The starting design is a nanobody that lies across strands of the sporulation protein YabP, touching it through CDR2, CDR3 and much of one framework face.

Target sequence: MEFEHKMEGQTQIVTLKNRKNLEITGIKKIESLNSEEFFIHTNLGDMLVRGEQLEMQHLDIEKGILWINGLVYSIEYVESLKKNKNKSSFMGKLFK

Starting nanobody, numbered sequentially along the chain: EVQLVESGGGLVQAGGSLRLSCVASGIDVSTSGLAWYRQPPGNERDWVATIHKEDTWYADSVKGRFTVSRDNAKNTLYLQMNSLEPEDTATYYCWDLNSQIWGQGTLVTVSS

Predicted starting complex, target first:
């Protein structure tokens, strides 16, 4: 009960089918995107999706729903809010 | 400060073509992520297409019929709509991914 009230309004579902069809809810903003990565602000934190030949298949920004197709390498929550600004190159280090 | 102004909507017969324009200010169309949405009468806004740099993506319902493009010198985004059907009737909106600003929309009516 109390735990569920704390999570109210922070619901997110991430579905990955066959490592190719990725559906994400809770999208607030897409910070950057290309065929190899999507960096996404979500209601549960920033998310980095990496892969090959990534395609946006659907974007309902008003409902916060994003569909990505392609070969998915990783889906990572990025905790940039807890980092010092001196570590602002976190995204760059992930791709090296 | 970001402004998006759509134009080019109108009445067109089924099977026809129409090109929409979205003139942007406060952003650089060549580097910005931009999208087209449409809102059919009495319905929610539906995603149509997205462009970011050299990448473009389309909703299944418009693939092969619609093409998004831009003119960087005019800071303008285009939507070329071919083989129009009555189901394409909607108010079409331009939207900027980063600022999340909407244009005011332009009405397209496709008559059978």

In the framework, binder W47 covers target M56 to L59, Y37 hydrogen-bonds to the L59 backbone, and W95 and W102 rest on I61. Binder E44 and R45 form salt bridges with target K63 and E62. CDR2 meets target L33, E55 and M56, while CDR3 meets K28 to I30. All structures and binding changes described here are computed, not measured. Each variant is made from the current lead, initially this design, and compared with it.

## Variant 1: positions 97 and 100

With L to H at position 97 and Q to M at position 100, both in CDR3, affinity is estimated to be far lower. Binder L97 packs against target I30, while Q100 touches K29 and hydrogen-bonds to the K28 backbone. The variant has no reliable pose, so neither substitution can be singled out.

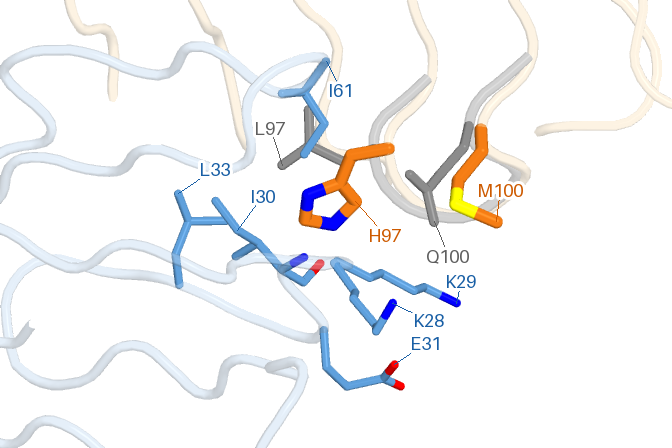
H97 and M100 overlaid on the lead's pose near target K28, K29 and I30, with old side chains gray, new ones orange and target residues blue. These views use one predicted model apiece and draw its polar contacts as dashes; the description keeps to bonds found in a majority of the models.

## Variant 2: position 57

W to F at position 57, in CDR2, is likely neutral for binding. Both rings cover target L33, E55 and M56, suggesting that the smaller one suffices. The lead keeps W57.

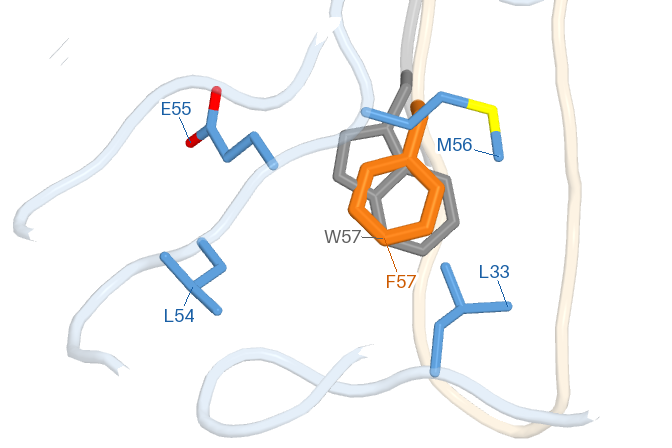
W to F at position 57, beside target L33, E55 and M56.

## Variant 3: positions 50 and 97

T to Y at position 50, in CDR2, with L to M at position 97 leaves the predicted hold looser. Binder Y50 adds target L33 to its M56 contact, M97 touches K29 as well as I30, and binder K63 gains a salt bridge with target E55. These added contacts do not explain the decline.

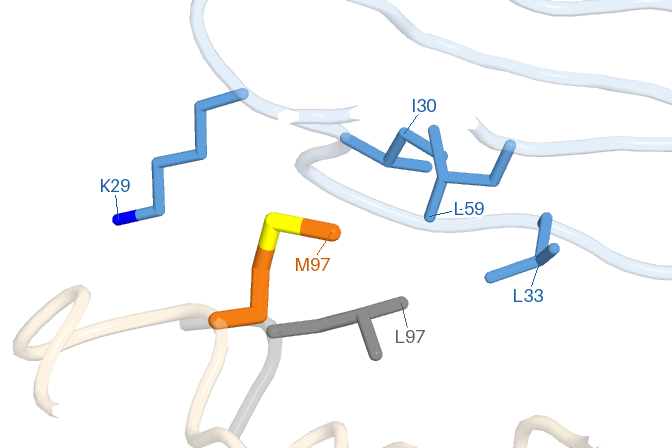
L to M at position 97, beside target K29 and I30.

## Variant 4: position 52

H to F at position 52, in CDR2, raises the estimated affinity. Histidine touches target L33 and hydrogen-bonds to its backbone; phenylalanine gives up that bond but lies against both S32 and L33. A broad nonpolar face appears to be worth more here than the polar contact. This variant becomes the current lead.

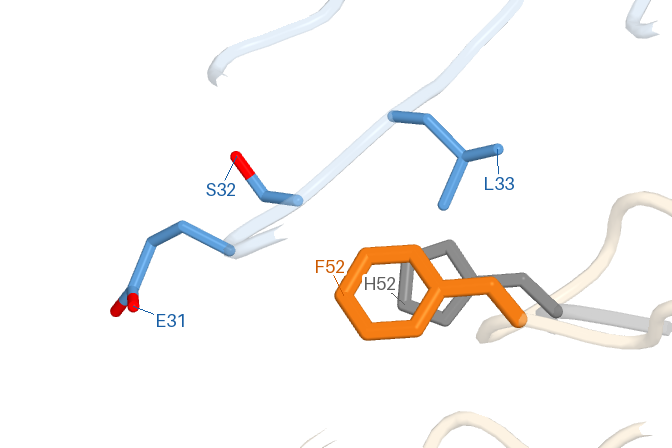
H to F at position 52, beside target S32 and L33.

## Variant 5: positions 57 and 97

W to R at position 57 with L to Y at position 97 is likely very detrimental to binding. In the lead, W57 covers target L33, N34, E55 and M56, and L97 meets I30. No dependable pose emerges. Charge or a hydroxyl may suit these largely nonpolar sites poorly, though the effects are not separated.

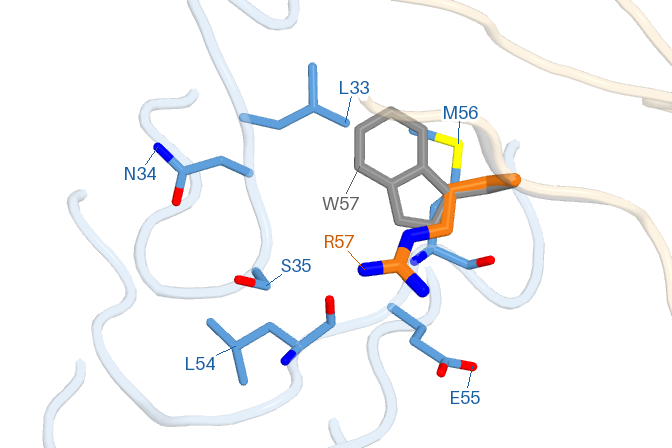
W to R at position 57, overlaid on the lead's pose near target L33, E55 and M56.

## Variant 6: position 52

F to I at position 52 leaves the modelled hold much looser. The ring's contact with target S32 and L33 has no clear successor, as the pose becomes uncertain. Hydrophobicity alone seems insufficient: branched isoleucine cannot offer a flat face.

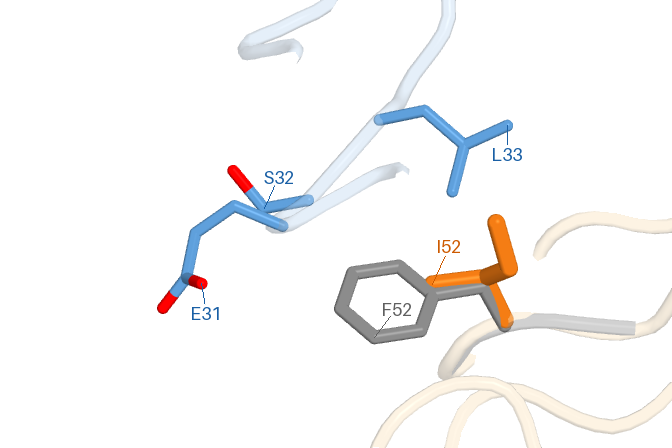
F to I at position 52, overlaid on the lead's pose near target S32 and L33.

## Variant 7: position 52

With F to P at position 52, affinity is estimated to be lower. Proline keeps target L33 but loses S32, consistent with its shorter reach. Elsewhere, binder Y37 and W95 gain packing on target L59, and W57 on F38, while W102 loses E62. The lead retains F52.

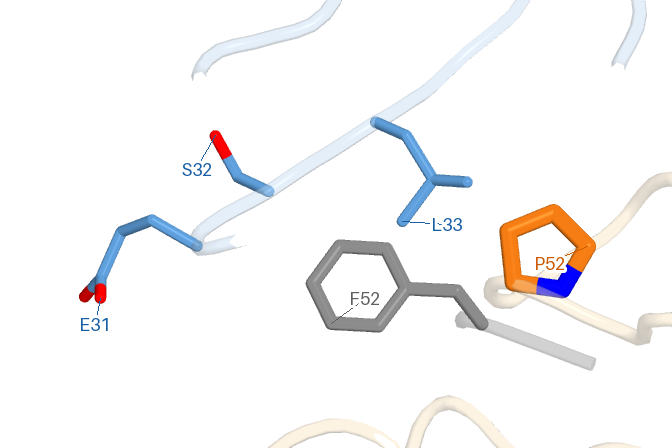
F to P at position 52, beside target S32 and L33.

## Variant 8: positions 28 and 98

D to I at position 28, in CDR1, with N to D at position 98, in CDR3, is likely beneficial for binding. Position 28 makes no steady contact in either form. Binder D98 keeps the backbone hydrogen bond to target K29 and replaces asparagine's other hydrogen bond with a salt bridge, although it sits near the like charge of E31. Binder W57 loses target N34. The salt bridge is a plausible cause, but is not tested alone. Both substitutions enter the lead.

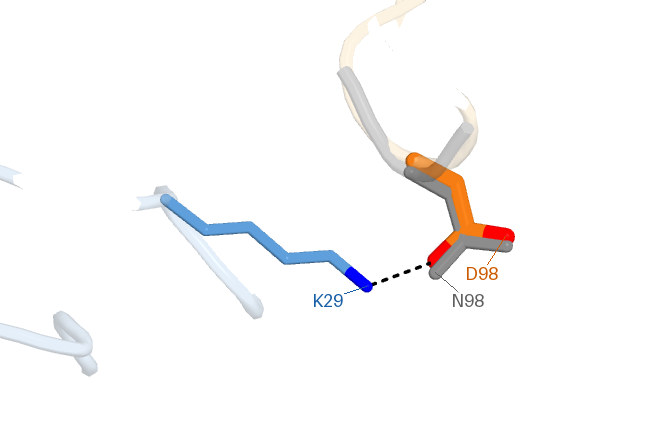
N to D at position 98, beside target K29.

## Variant 9: position 97

L to F at position 97 greatly loosens the predicted hold. Leucine now only grazes target K29, I30 and L33, and the phenylalanine variant cannot be placed with confidence. The contacts do not show why the larger side chain fares poorly in this lead.

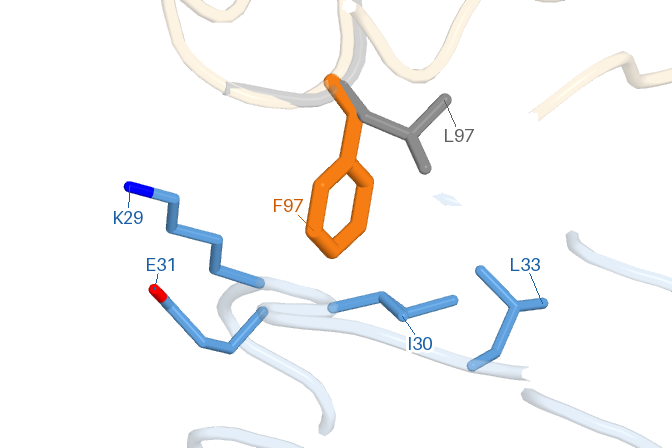
L to F at position 97, overlaid on the lead's pose near target K29, I30 and L33.

## Variant 10: positions 52 and 98

With F to L at position 52 and D to W at position 98, estimated affinity is far lower. The pair removes both the ring on target S32 and L33 and the charge paired with K29. Either loss could account for the lack of a reliable pose.

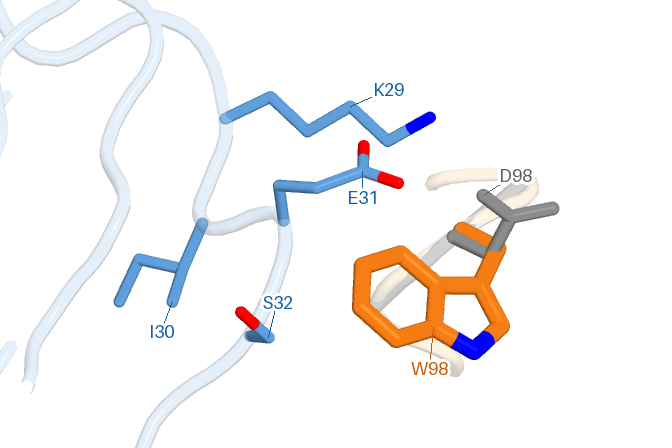
D to W at position 98, overlaid on the lead's pose near target K29 and E31.

## Variant 11: positions 50 and 98

T to R at position 50 with D to E at position 98 is likely to harm binding severely, and the pose is unresolved. Arginine puts a long, charged side chain where threonine touches the nonpolar target M56. Glutamate keeps the charge that pairs with target K29 but lengthens its reach. Either change may fit poorly.

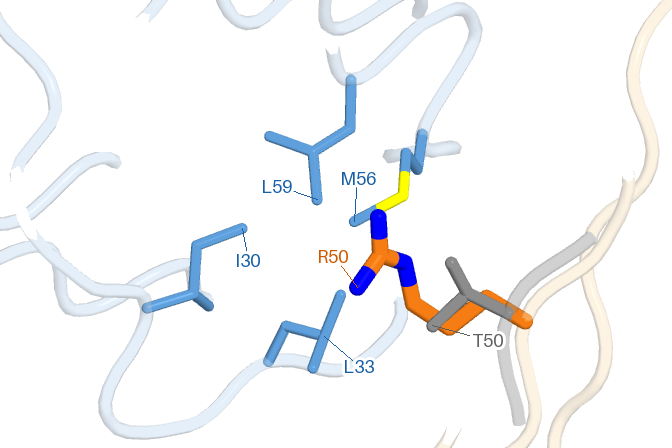
T to R at position 50, overlaid on the lead's pose near target L33, M56 and L59.

## Variant 12: positions 52 and 97

F to M at position 52 with L to K at position 97 leaves the computed hold much weaker, with no trustworthy pose. Methionine replaces the ring on target S32 and L33 with a flexible chain, and lysine brings a charge near I30 and L33. Both are plausible liabilities.

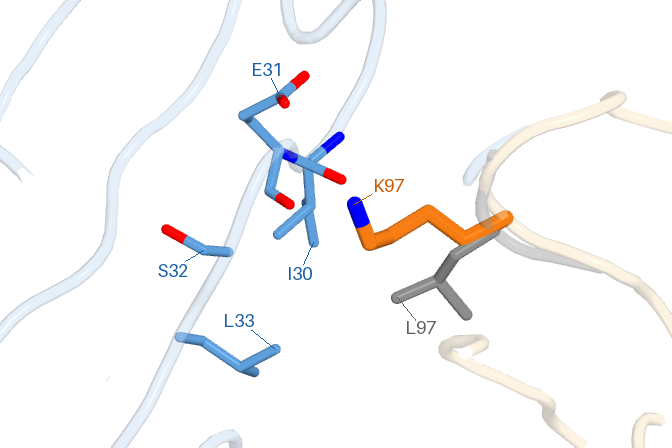
L to K at position 97, overlaid on the lead's pose near target I30 and L33.

## Variant 13: positions 57 and 97

With W to F at position 57 and L to F at position 97, affinity is estimated to be higher. Binder F57 preserves the contacts with target L33, E55 and M56. Where leucine made only glancing contact, F97 packs against I30, M56 and L59, although binder Q100 loses its hydrogen bond to the K28 backbone.

Alone, F57 is predicted to be neutral in an earlier lead, and F97 very harmful in this one. The two therefore appear coupled, perhaps because a smaller ring at 57 lets F97 settle on the other side of target M56. Both are carried forward.

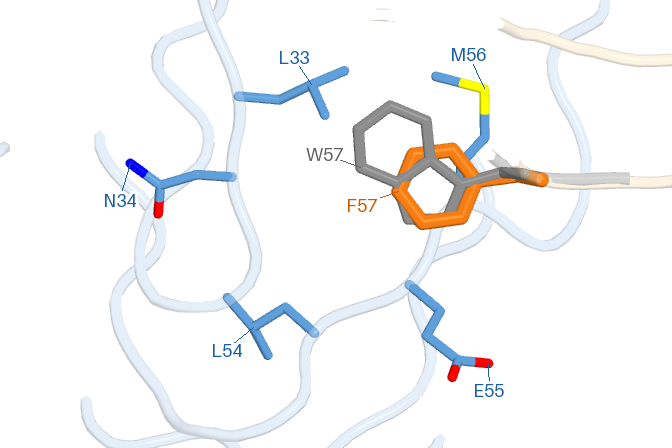
W to F at position 57, beside target L33, E55 and M56.

## Variant 14: positions 55 and 98

D to L at position 55, in CDR2, with D to W at position 98 is likely highly detrimental to binding, and yields no reliable pose. Binder D55 only brushes target N34 and S35, whereas D98 forms the salt bridge with K29. That bridge is the likelier loss, though W98 is never tested alone.

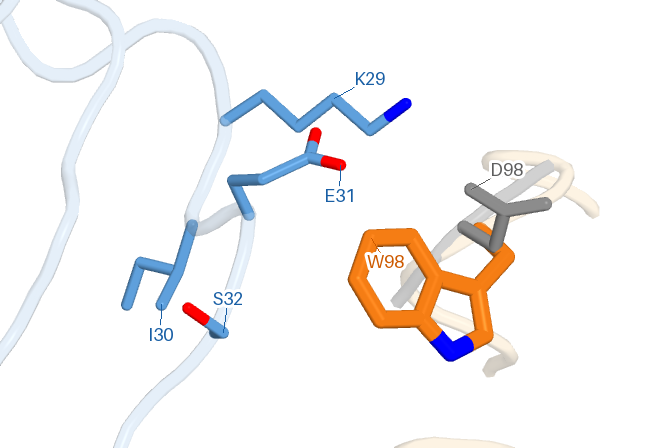
D to W at position 98, overlaid on the lead's pose near target K29 and E31.

## Variant 15: positions 55 and 57

D to A at position 55 with F to K at position 57 leaves the predicted hold far looser and the pose uncertain. Lysine could in principle pair with target E55, but probably covers L33 and M56 less well than a ring. Losing binder D55's light contact with target N34 and S35 may also contribute.

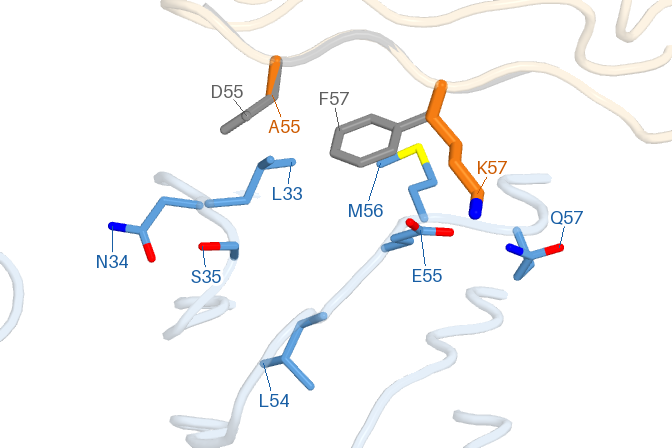
K57 and A55 overlaid on the lead's pose near target L33, N34, S35, E55 and M56.

## Variant 16: positions 52 and 97

With F to Q at position 52 and F to L at position 97, estimated affinity is much lower. Binder Q52 keeps target L33 but loses S32. L97 gives up M56 and L59 and merely skims K29, I30 and L33. Binder Q100 regains its bond to the target K28 backbone, which apparently cannot offset the loss of two rings.

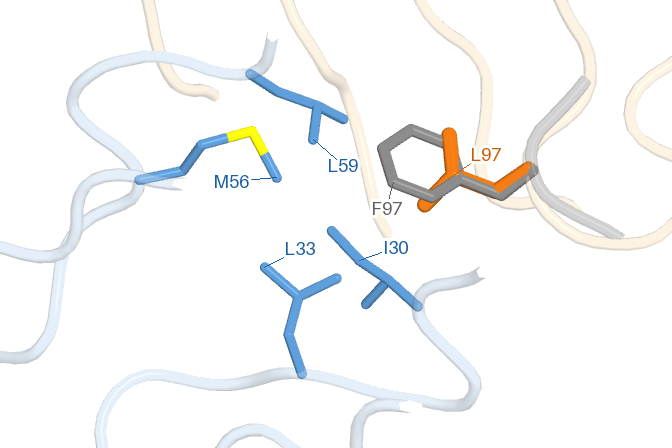
F to L at position 97, beside target I30, L33, M56 and L59.

## Variant 17: positions 97 and 100

F to M at position 97 with Q to L at position 100 is likely very damaging to binding. Binder M97 retains only target I30, and L100 trades packing on K29 for a slight touch on K28. Binder W95 gains target L59, but the reduced CDR3 packing probably outweighs this. The lead is unchanged.

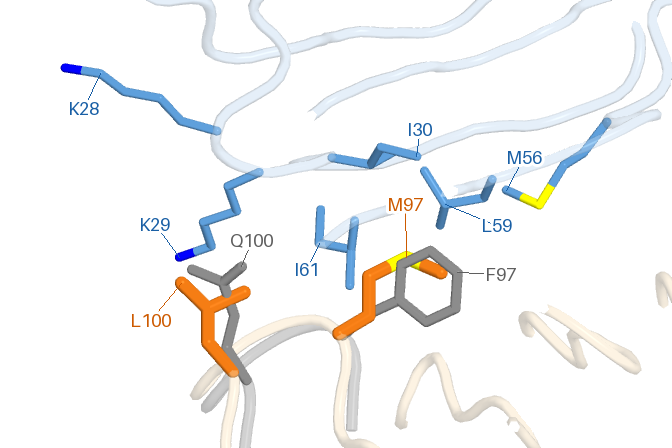
M97 and L100 beside target K28, K29, I30, M56 and L59.

## The resulting design

The best design is variant 13, which differs from the start by I28, F52, F57, F97 and D98. It has a confidently modelled interface and is predicted to bind far better than the starting nanobody.

Final sequence: EVQLVESGGGLVQAGGSLRLSCVASGIIVSTSGLAWYRQPPGNERDWVATIFKEDTFYADSVKGRFTVSRDNAKNTLYLQMNSLEPEDTATYYCWDFDSQIWGQGTLVTVSS

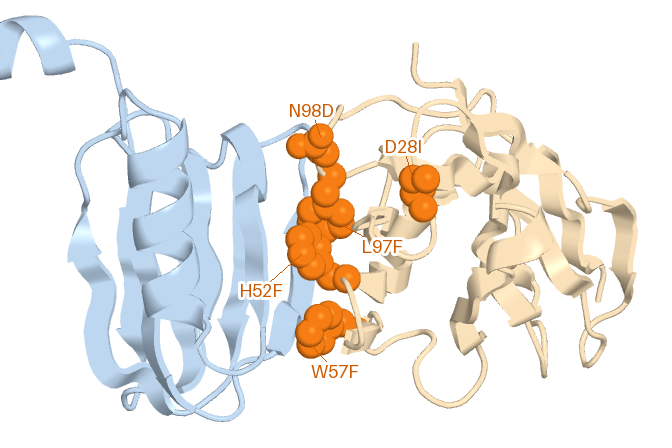
The final complex, with the target pale blue, the binder pale orange and the changed side chains as orange spheres.

The predictions favor aromatic rings over the target's nonpolar I30, L33, M56 and L59. Binder F52 covers target S32 and L33, F57 covers L33, E55 and M56, and F97 spans I30, M56 and L59, though it helps only in company with F57. Aspartate at binder 98, adopted together with I28, pairs with target K29. The framework contacts of Y37, E44, R45, W47, W95 and W102 with target M56 to K63 persist, but no substitution tests them.

The predictions disfavor nonaromatic residues at binder 52, and F97 alongside W57. On the weaker evidence of paired substitutions, they also argue against positive charge at 50, 57 or 97, tryptophan or glutamate at 98, and replacing T50, D55 or Q100.